The target was an ArsR family transcriptional regulator from Gammaproteobacteria. Its site comprised an acidic turn with accessible backbone, a neighbouring strand and loop, and helices bearing both charges.

Target sequence: MSLNPTDLFNLLADETRLRSLLLMQAEGELCVCELTHALEMSQPKVSRHLAALRHYQVVRTRRESNWIYYRLSPELPEWAAEILKTADRAASRTEPYTTDRGRLNTAPSRAECLDSA

Starting nanobody sequence: AVQLQASGGGFVQPGGSLRLSCAASGFTISDYYMGWFRQAPGKEREFVSYITRFRGQPYYEDSVKGRFTISRDNSKNTVYLQMNSLRAEDTATYYCAADELGWMRSESYLYWGQGTQVTVSS

Predicted complex (target, then binder):
Amino acid sequence: MSLNPTDLFNLLADETRLRSLLLMQAEGELCVCELTHALEMSQPKVSRHLAALRHYQVVRTRRESNWIYYRLSPELPEWAAEILKTADRAASRTEPYTTDRGRLNTAPSRAECLDSA
Amino acid sequence: AVQLQASGGGFVQPGGSLRLSCAASGFTISDYYMGWFRQAPGKEREFVSYITRFRGQPYYEDSVKGRFTISRDNSKNTVYLQMNSLRAEDTATYYCAADELGWMRSESYLYWGQGTQVTVSS
Repeated sequence: MSLNPTDLFNLLADETRLRSLLLMQAEGELCVCELTHALEMSQPKVSRHLAALRHYQVVRTRRESNWIYYRLSPELPEWAAEILKTADRAASRTEPYTTDRGRLNTAPSRAECLDSA
Repeated sequence: AVQLQASGGGFVQPGGSLRLSCAASGFTISDYYMGWFRQAPGKEREFVSYITRFRGQPYYEDSVKGRFTISRDNSKNTVYLQMNSLRAEDTATYYCAADELGWMRSESYLYWGQGTQVTVSS
């Protein structure tokens, strides 16, 4: 199943998904706990949006111990990766994206995320 | 203009240590993934390590994990690779690279430094 441009633009049109992607693009891998902390959103809401991104193969997961980490898919076509880089350039120094990234500096460690379940 | 200048290579005996430096100009290193790659003669350039943008999380290729440490000093706009317990198979030209996304494939990185030679005598 291939990602077409309309699918990508539909995914990016939602601010929660865009904020999540920009955080993952900046940090490499993030767990749901880190994303919920950075976005100040509920885990069910964030998880639904991550599932949509995963369904279209924009992100992928890696399991380590009891954690699931999300990252941009390394299989992204070059055109899709370039669109995400462009979105980052347009957004990364504006709100809410600046504050989102700042909250990661105060996010619980990944070990502490285990304890917050 | 963006420039990356790698340095710190040299000759060392097996089990020895070296620290590579990659000084960047023309951009702020914390805005980019900074990575190290290496290439032995006749081989393809292979991933060694990268450090992520914001919090600077390190990632390593399996054969160097536990022996190499990537780090950065944002005030000097410089990335380092501390290489311990060096082996003959670590002999290669080492390159630093930068991109807005974290890749393990060399062809995906936007900016490259000149290489610095590391030779581990067997």

All structures and outcomes here were computed, and no affinity was measured. Numbering runs sequentially along each chain rather than by an antibody scheme, and residues belong to the binder unless marked as the target's. Each step applied its swaps to the best design so far.

## Step 1: R55K

In CDR2, R55 formed salt bridges with target E27 and E34 and lay against target L104, near target R110. The prediction was that R55K may well bind less tightly than the starting design. No reliable pose emerged, suggesting that positive charge alone could not replace arginine's broad guanidinium group.

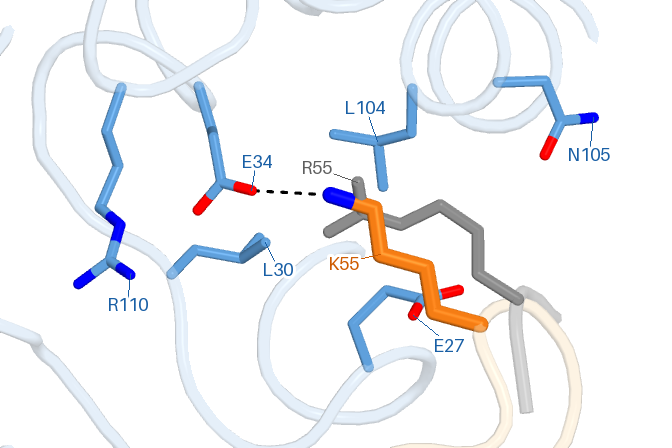
R55K, with the old side chain gray, the new one orange, and target residues including E27, E34 and L104 blue. Here and below, any dashes link polar atoms that lie close in one sampled model; some don't hold up in repeat predictions, and the text doesn't count them.

## Step 2: R55P

The same arginine, paired with target E27 and E34, became proline. The predicted call was reduced binding. The binder could not be placed with confidence; proline removed the charge and may also have constrained the loop.

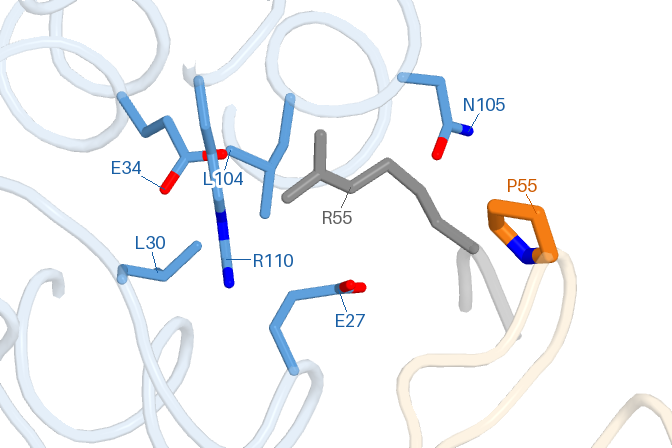
R55P beside target E27, E34 and L104.

## Step 3: G102Q

G102 in CDR3, which had no steady target contact, became glutamine. The variant was expected to bind less tightly than the best design so far. Its pose was uncertain, and lost contacts offered no explanation, although the loop may have needed glycine's small size or flexibility.

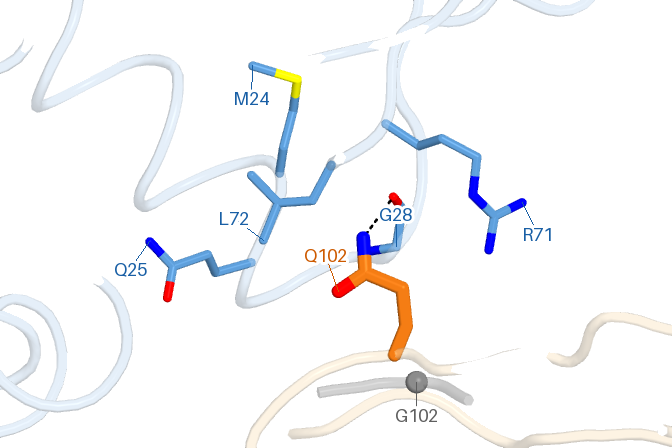
G102Q with target Q25, R71 and L72.

## Step 4: Y50F and D99Y

Y50 hydrogen-bonded to target R71, and D99 formed a salt bridge with target K85. The computed bottom line on Y50F with D99Y was poorer binding. No dependable pose remained. Losing either the hydroxyl or the negative charge could have been responsible.

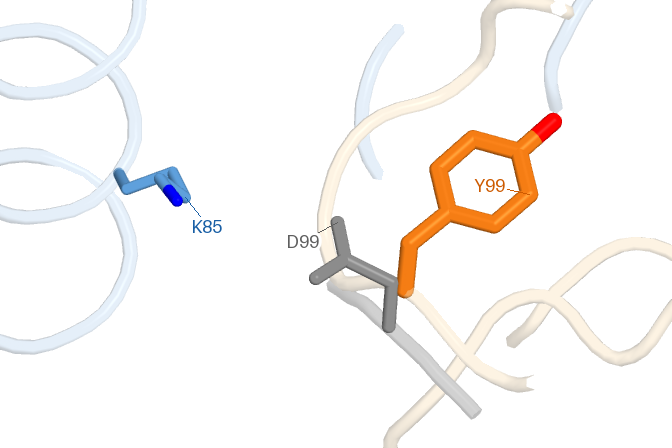
D99Y beside target K85.

## Step 5: R53M and R55I

R53 touched target A26 and paired with target D88, while R55 paired with target E27 and E34. Per the model, R53M with R55I probably impaired recognition. The complex was poorly defined, plausibly because hydrophobic side chains could not complement these acids, though the swaps were not separated.

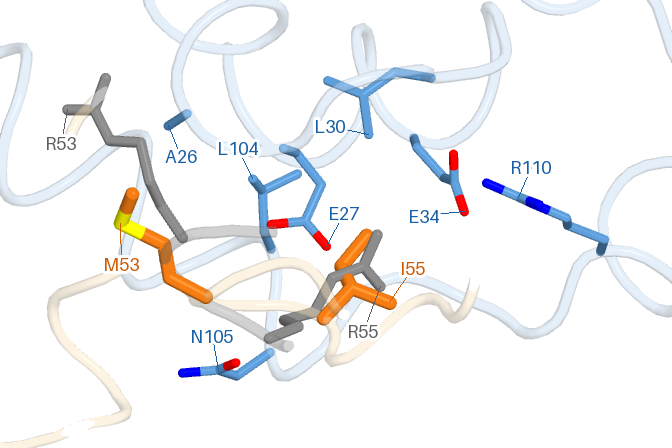
R53M and R55I with target A26, E27 and E34.

## Step 6: Y33T

In CDR1, Y33 hydrogen-bonded to the backbone of target Q25 and G28. Modelling suggested that Y33T, taken alone, may well bind as tightly as the best design so far. Threonine made no steady contact and the E100 bridge to target R89 disappeared, but new packing of Y59 on target G28 and R105 on target L76 perhaps compensated. The swap was not kept.

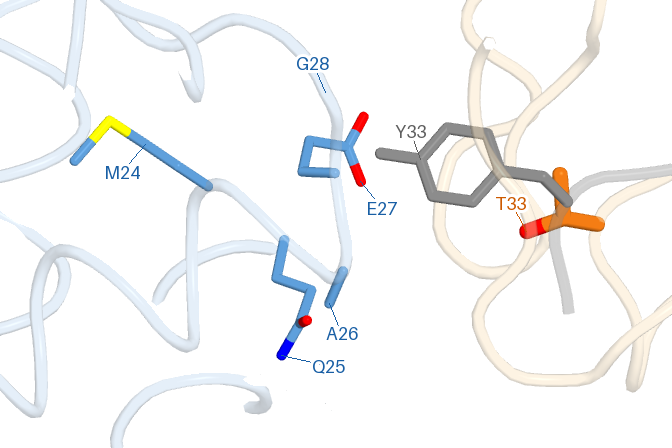
Y33T with target Q25, A26 and G28.

## Step 7: F54S and Q57I

F54 rested against target A26, E27 and R101, whereas Q57 only grazed target R110. For F54S with Q57I, the predicted call was reduced binding. No convincing pose was found. Lost aromatic packing, a branched hydrophobe in charged surroundings, or both might have contributed.

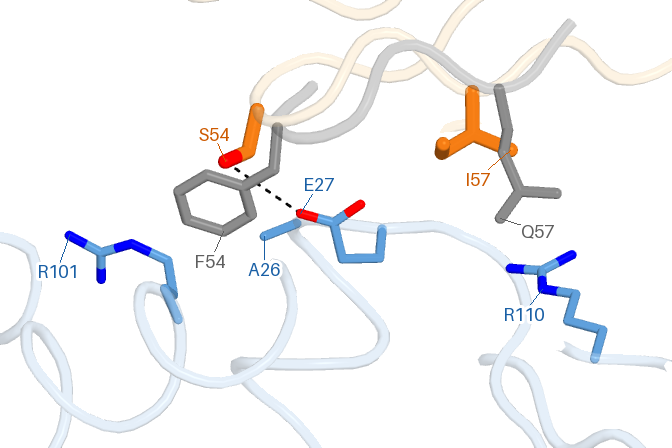
F54S and Q57I with target A26, E27, R101 and R110.

## Step 8: F54M and Q57W

Methionine replaced the ring lying on target A26, E27 and R101, and tryptophan replaced the glutamine near target R110. This variant was expected to bind less tightly. Its placement was unresolved; since methionine preserved hydrophobic character, bulk at position 57 was one possible cause.

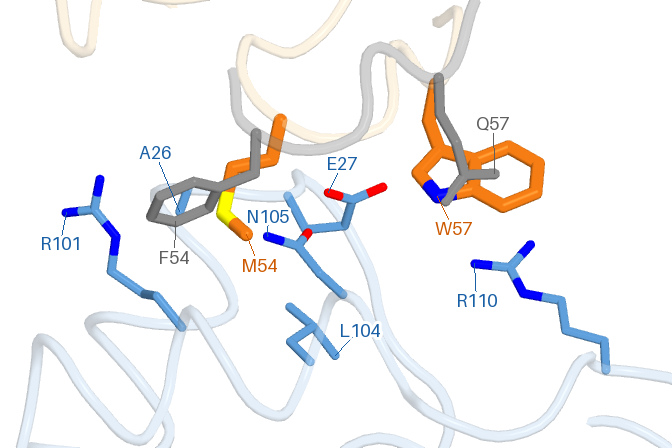
F54M and Q57W with target A26, E27, R101 and R110.

## Step 9: F54W

F54 alone, contacting target A26, E27 and R101, was enlarged to tryptophan. On balance, predicted binding was unaffected. The larger ring still met target A26 and R101 but not E27, apparently adding nothing useful. The starting sequence remained the best design so far.

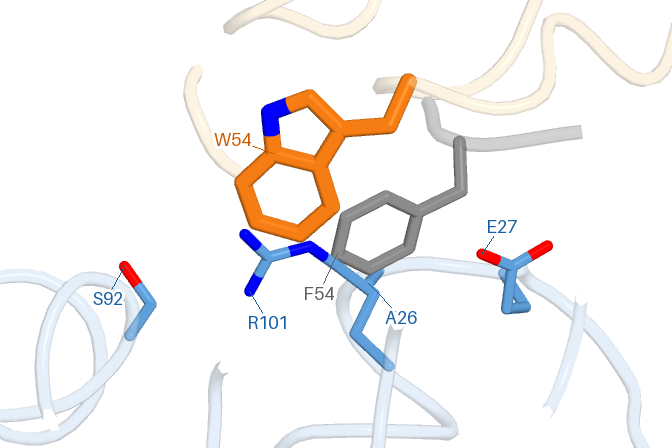
F54W with target A26, E27 and R101.

## Step 10: Q57R and L101I

Q57 brushed target R110, and L101 sat against target Q25 and K85. Per the model, Q57R with L101I probably enhanced recognition, and both swaps were carried forward.

R57 formed a salt bridge with target E27 and hydrogen-bonded to the backbone of target E29, despite the nearby positive charge of target R110. I101 packed against target L72 and K85, while R55 exchanged its bridge to target E34 for a hydrogen bond to target N105. Better charge pairing, better hydrophobic fit or both could explain the gain.

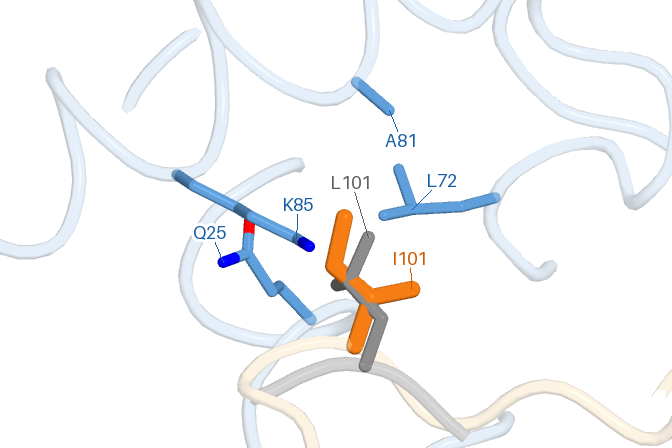
L101I with target Q25, L72, A81 and K85.

## Step 11: Y33N

Y33 now lay against target Q25 as well as bonding to the backbone of target Q25 and G28. The prediction was that Y33N may well bind less tightly than the best design so far. Asparagine scarcely reached target Q25, the binder shifted, and D31 lost its bridge to target R93. Shorter reach may have mattered, but threonine had been tolerated in the starting design, so size was not a full explanation.

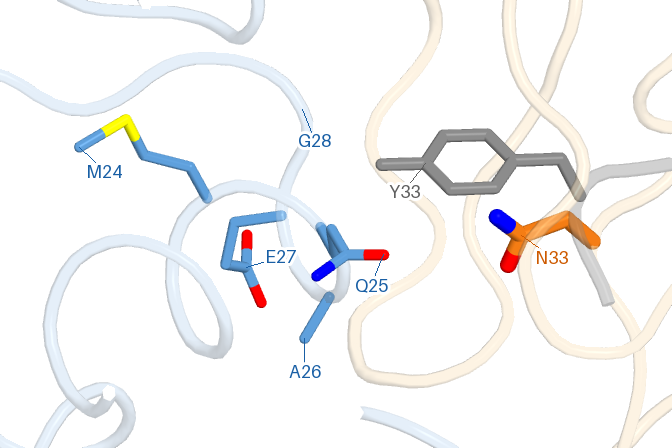
Y33N with target Q25, A26 and G28.

## Step 12: Y33K and Y59K

Both tyrosines hydrogen-bonded to target backbone, Y33 at target Q25 and G28 and Y59 at target E27 and E29. With lysine at both positions, the predicted call was greatly reduced binding. No trustworthy pose survived. Flexible lysines probably could not reproduce the rings' packing and hydroxyl placement, even beside an acidic turn, though neither swap could be singled out.

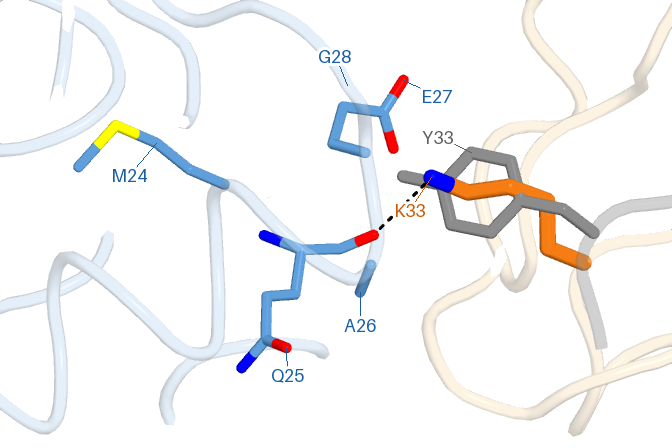
Y33K with target Q25, E27 and G28.

## Step 13: R55K

With R57 present, R55 paired with target E27, touched target L104 and hydrogen-bonded to target N105. In this setting, R55K was expected to bind less tightly. Lysine touched target E27 and N105 without the salt bridge or hydrogen bond, and R57 lost its packing on target E27. This again pointed to a need for arginine's geometry.

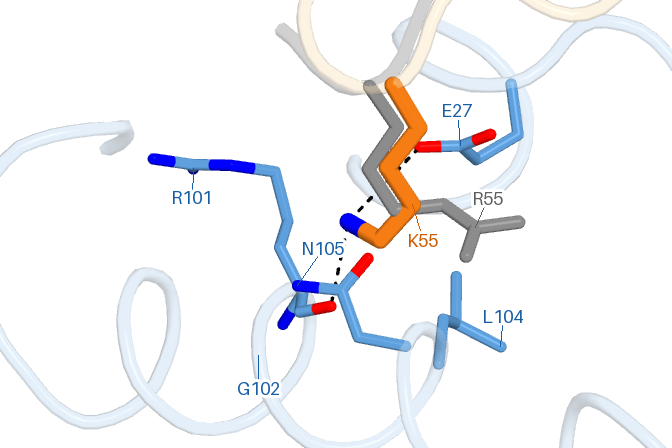
R55K with target E27, L104 and N105.

## Step 14: M104E

M104 in CDR3 made only glancing contact with target R71. The computed bottom line on M104E was greatly improved binding, and the swap was kept.

Glutamate formed a salt bridge with target R71, probably supplying a charge partner that methionine could not. R53 and R105 also gained hydrogen bonds to the backbone of target A26 and L76, respectively, while R55 lost its bond to target N105.

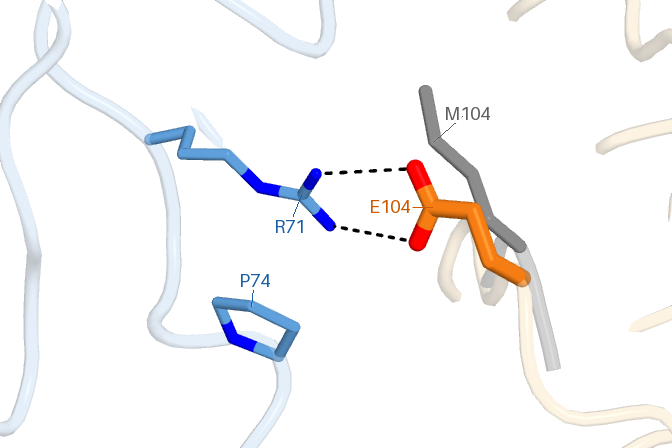
M104E with target R71 and P74.

## Step 15: R53H

R53 shared a backbone-to-backbone hydrogen bond with target A26 and a salt bridge with target D88. Per the model, R53H probably left recognition intact. Histidine merely rested on target A26, but F54 reached target L104 and R57 paired with target E34, possibly offsetting the loss. Arginine was retained.

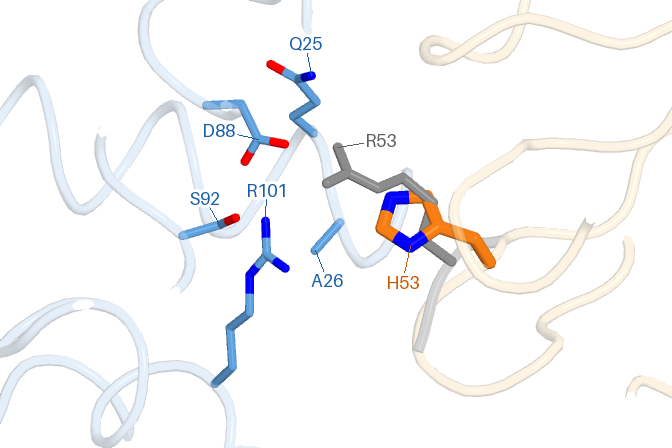
R53H with target A26 and D88.

## Step 16: T52S

T52 in CDR2 lay against target E27. Modelling indicated that T52S, taken alone, may well bind more tightly than the best design so far, and it was carried forward. Serine kept that contact, R57 gained a bridge to target E34, and the G102 backbone bonded to target R71. Removing a methyl group may have let the loops settle, since the direct contact did not explain the gain.

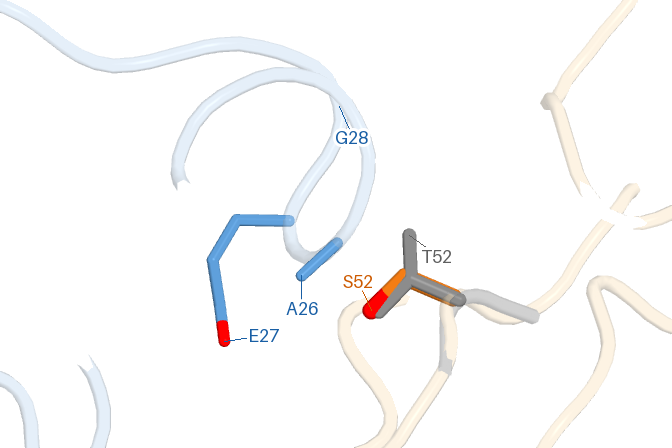
T52S with target A26, E27 and G28.

## Step 17: F54G

F54G removed the ring that lay on target A26 and R101. The variant was expected to bind about as well as the best design so far and was not adopted. Glycine made no lasting contact, and R53 lost its backbone bond to target A26. The ring therefore seemed dispensable in this design.

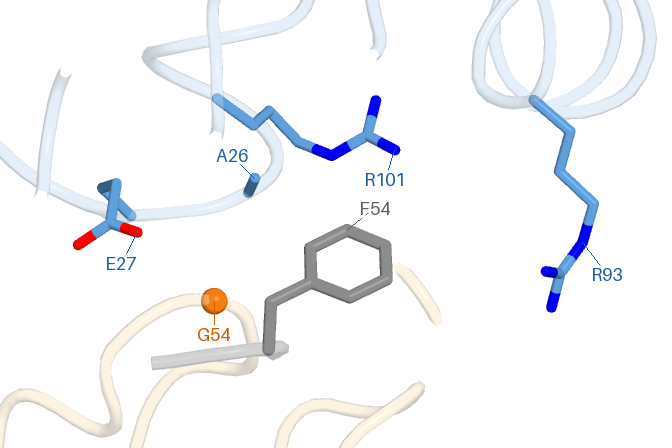
F54G with target A26 and R101.

## Step 18: Y59Q and W103M

Y59 bonded to the backbone of target E27 and E29 and covered target G28 and E29, while W103 lay against target P74 and A81. For Y59Q with W103M, the predicted call was sharply reduced binding. Q59 hydrogen-bonded to target E29, M103 moved onto target G28, and G102 lost its bond to target R71. Loss of broad aromatic packing at either position was a plausible cause.

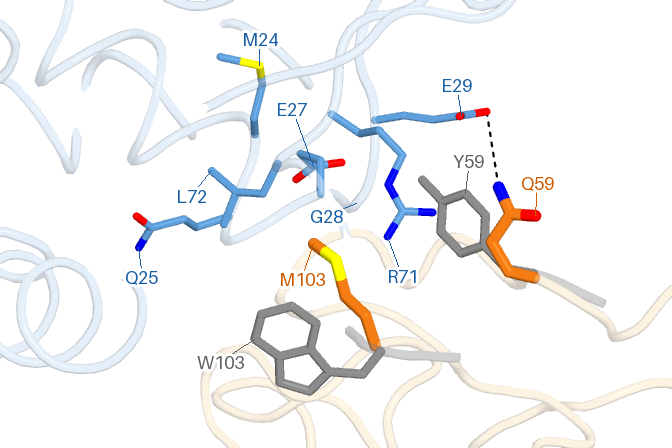
Y59Q and W103M with target E27, G28, E29 and R71.

## Step 19: Y33A and R105K

Y33 bonded to the backbone of target Q25, A26 and G28, and R105 to that of target P74 and L76. The computed verdict on Y33A with R105K was poorer binding. Alanine had no steady contact, lysine paired with target E75 instead, and contacts from I101 to target A81 and G102 to target R71 disappeared. The new salt bridge and added CDR2 contacts apparently did not offset the combined losses.

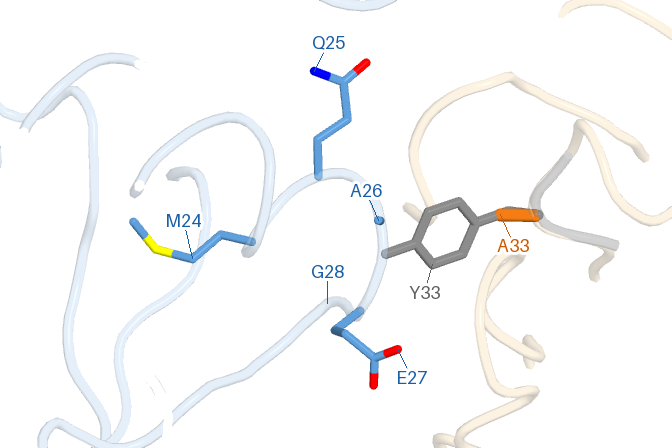
Y33A with target Q25, A26 and G28.

## The resulting design

The best design overall carried T52S, Q57R, L101I and M104E. It was predicted to bind far better than the start, with a confidently modelled interface.

Final sequence: AVQLQASGGGFVQPGGSLRLSCAASGFTISDYYMGWFRQAPGKEREFVSYISRFRGRPYYEDSVKGRFTISRDNSKNTVYLQMNSLRAEDTATYYCAADEIGWERSESYLYWGQGTQVTVSS

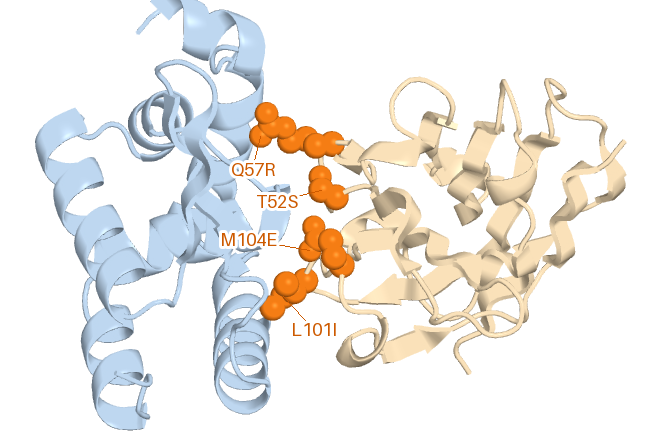
The whole final complex, with the target pale blue, the binder pale orange and side chains differing from the start as orange spheres.

Around target Q25 to E29, the predictions favored arginines at binder positions 55 and 57 for the acidic side chains, tyrosines at 33 and 59 for the backbone, and a small serine at 52. In CDR3 they favored glutamate at 104 facing target R71, the clearest single gain, and glycine at 102. Hydrophobic packing by I101 and W103, D99 opposite target K85, and backbone bonding by R105 completed the pattern, although these, like R57 and Y59, were tested only in paired swaps.

Positions 53 and 54 tolerated the single swaps tried. The predictions argued against replacing R55, even with lysine, against placing glutamine at 102 or asparagine at 33, and most strongly against removing the ring at 59 together with that at 33 or 103.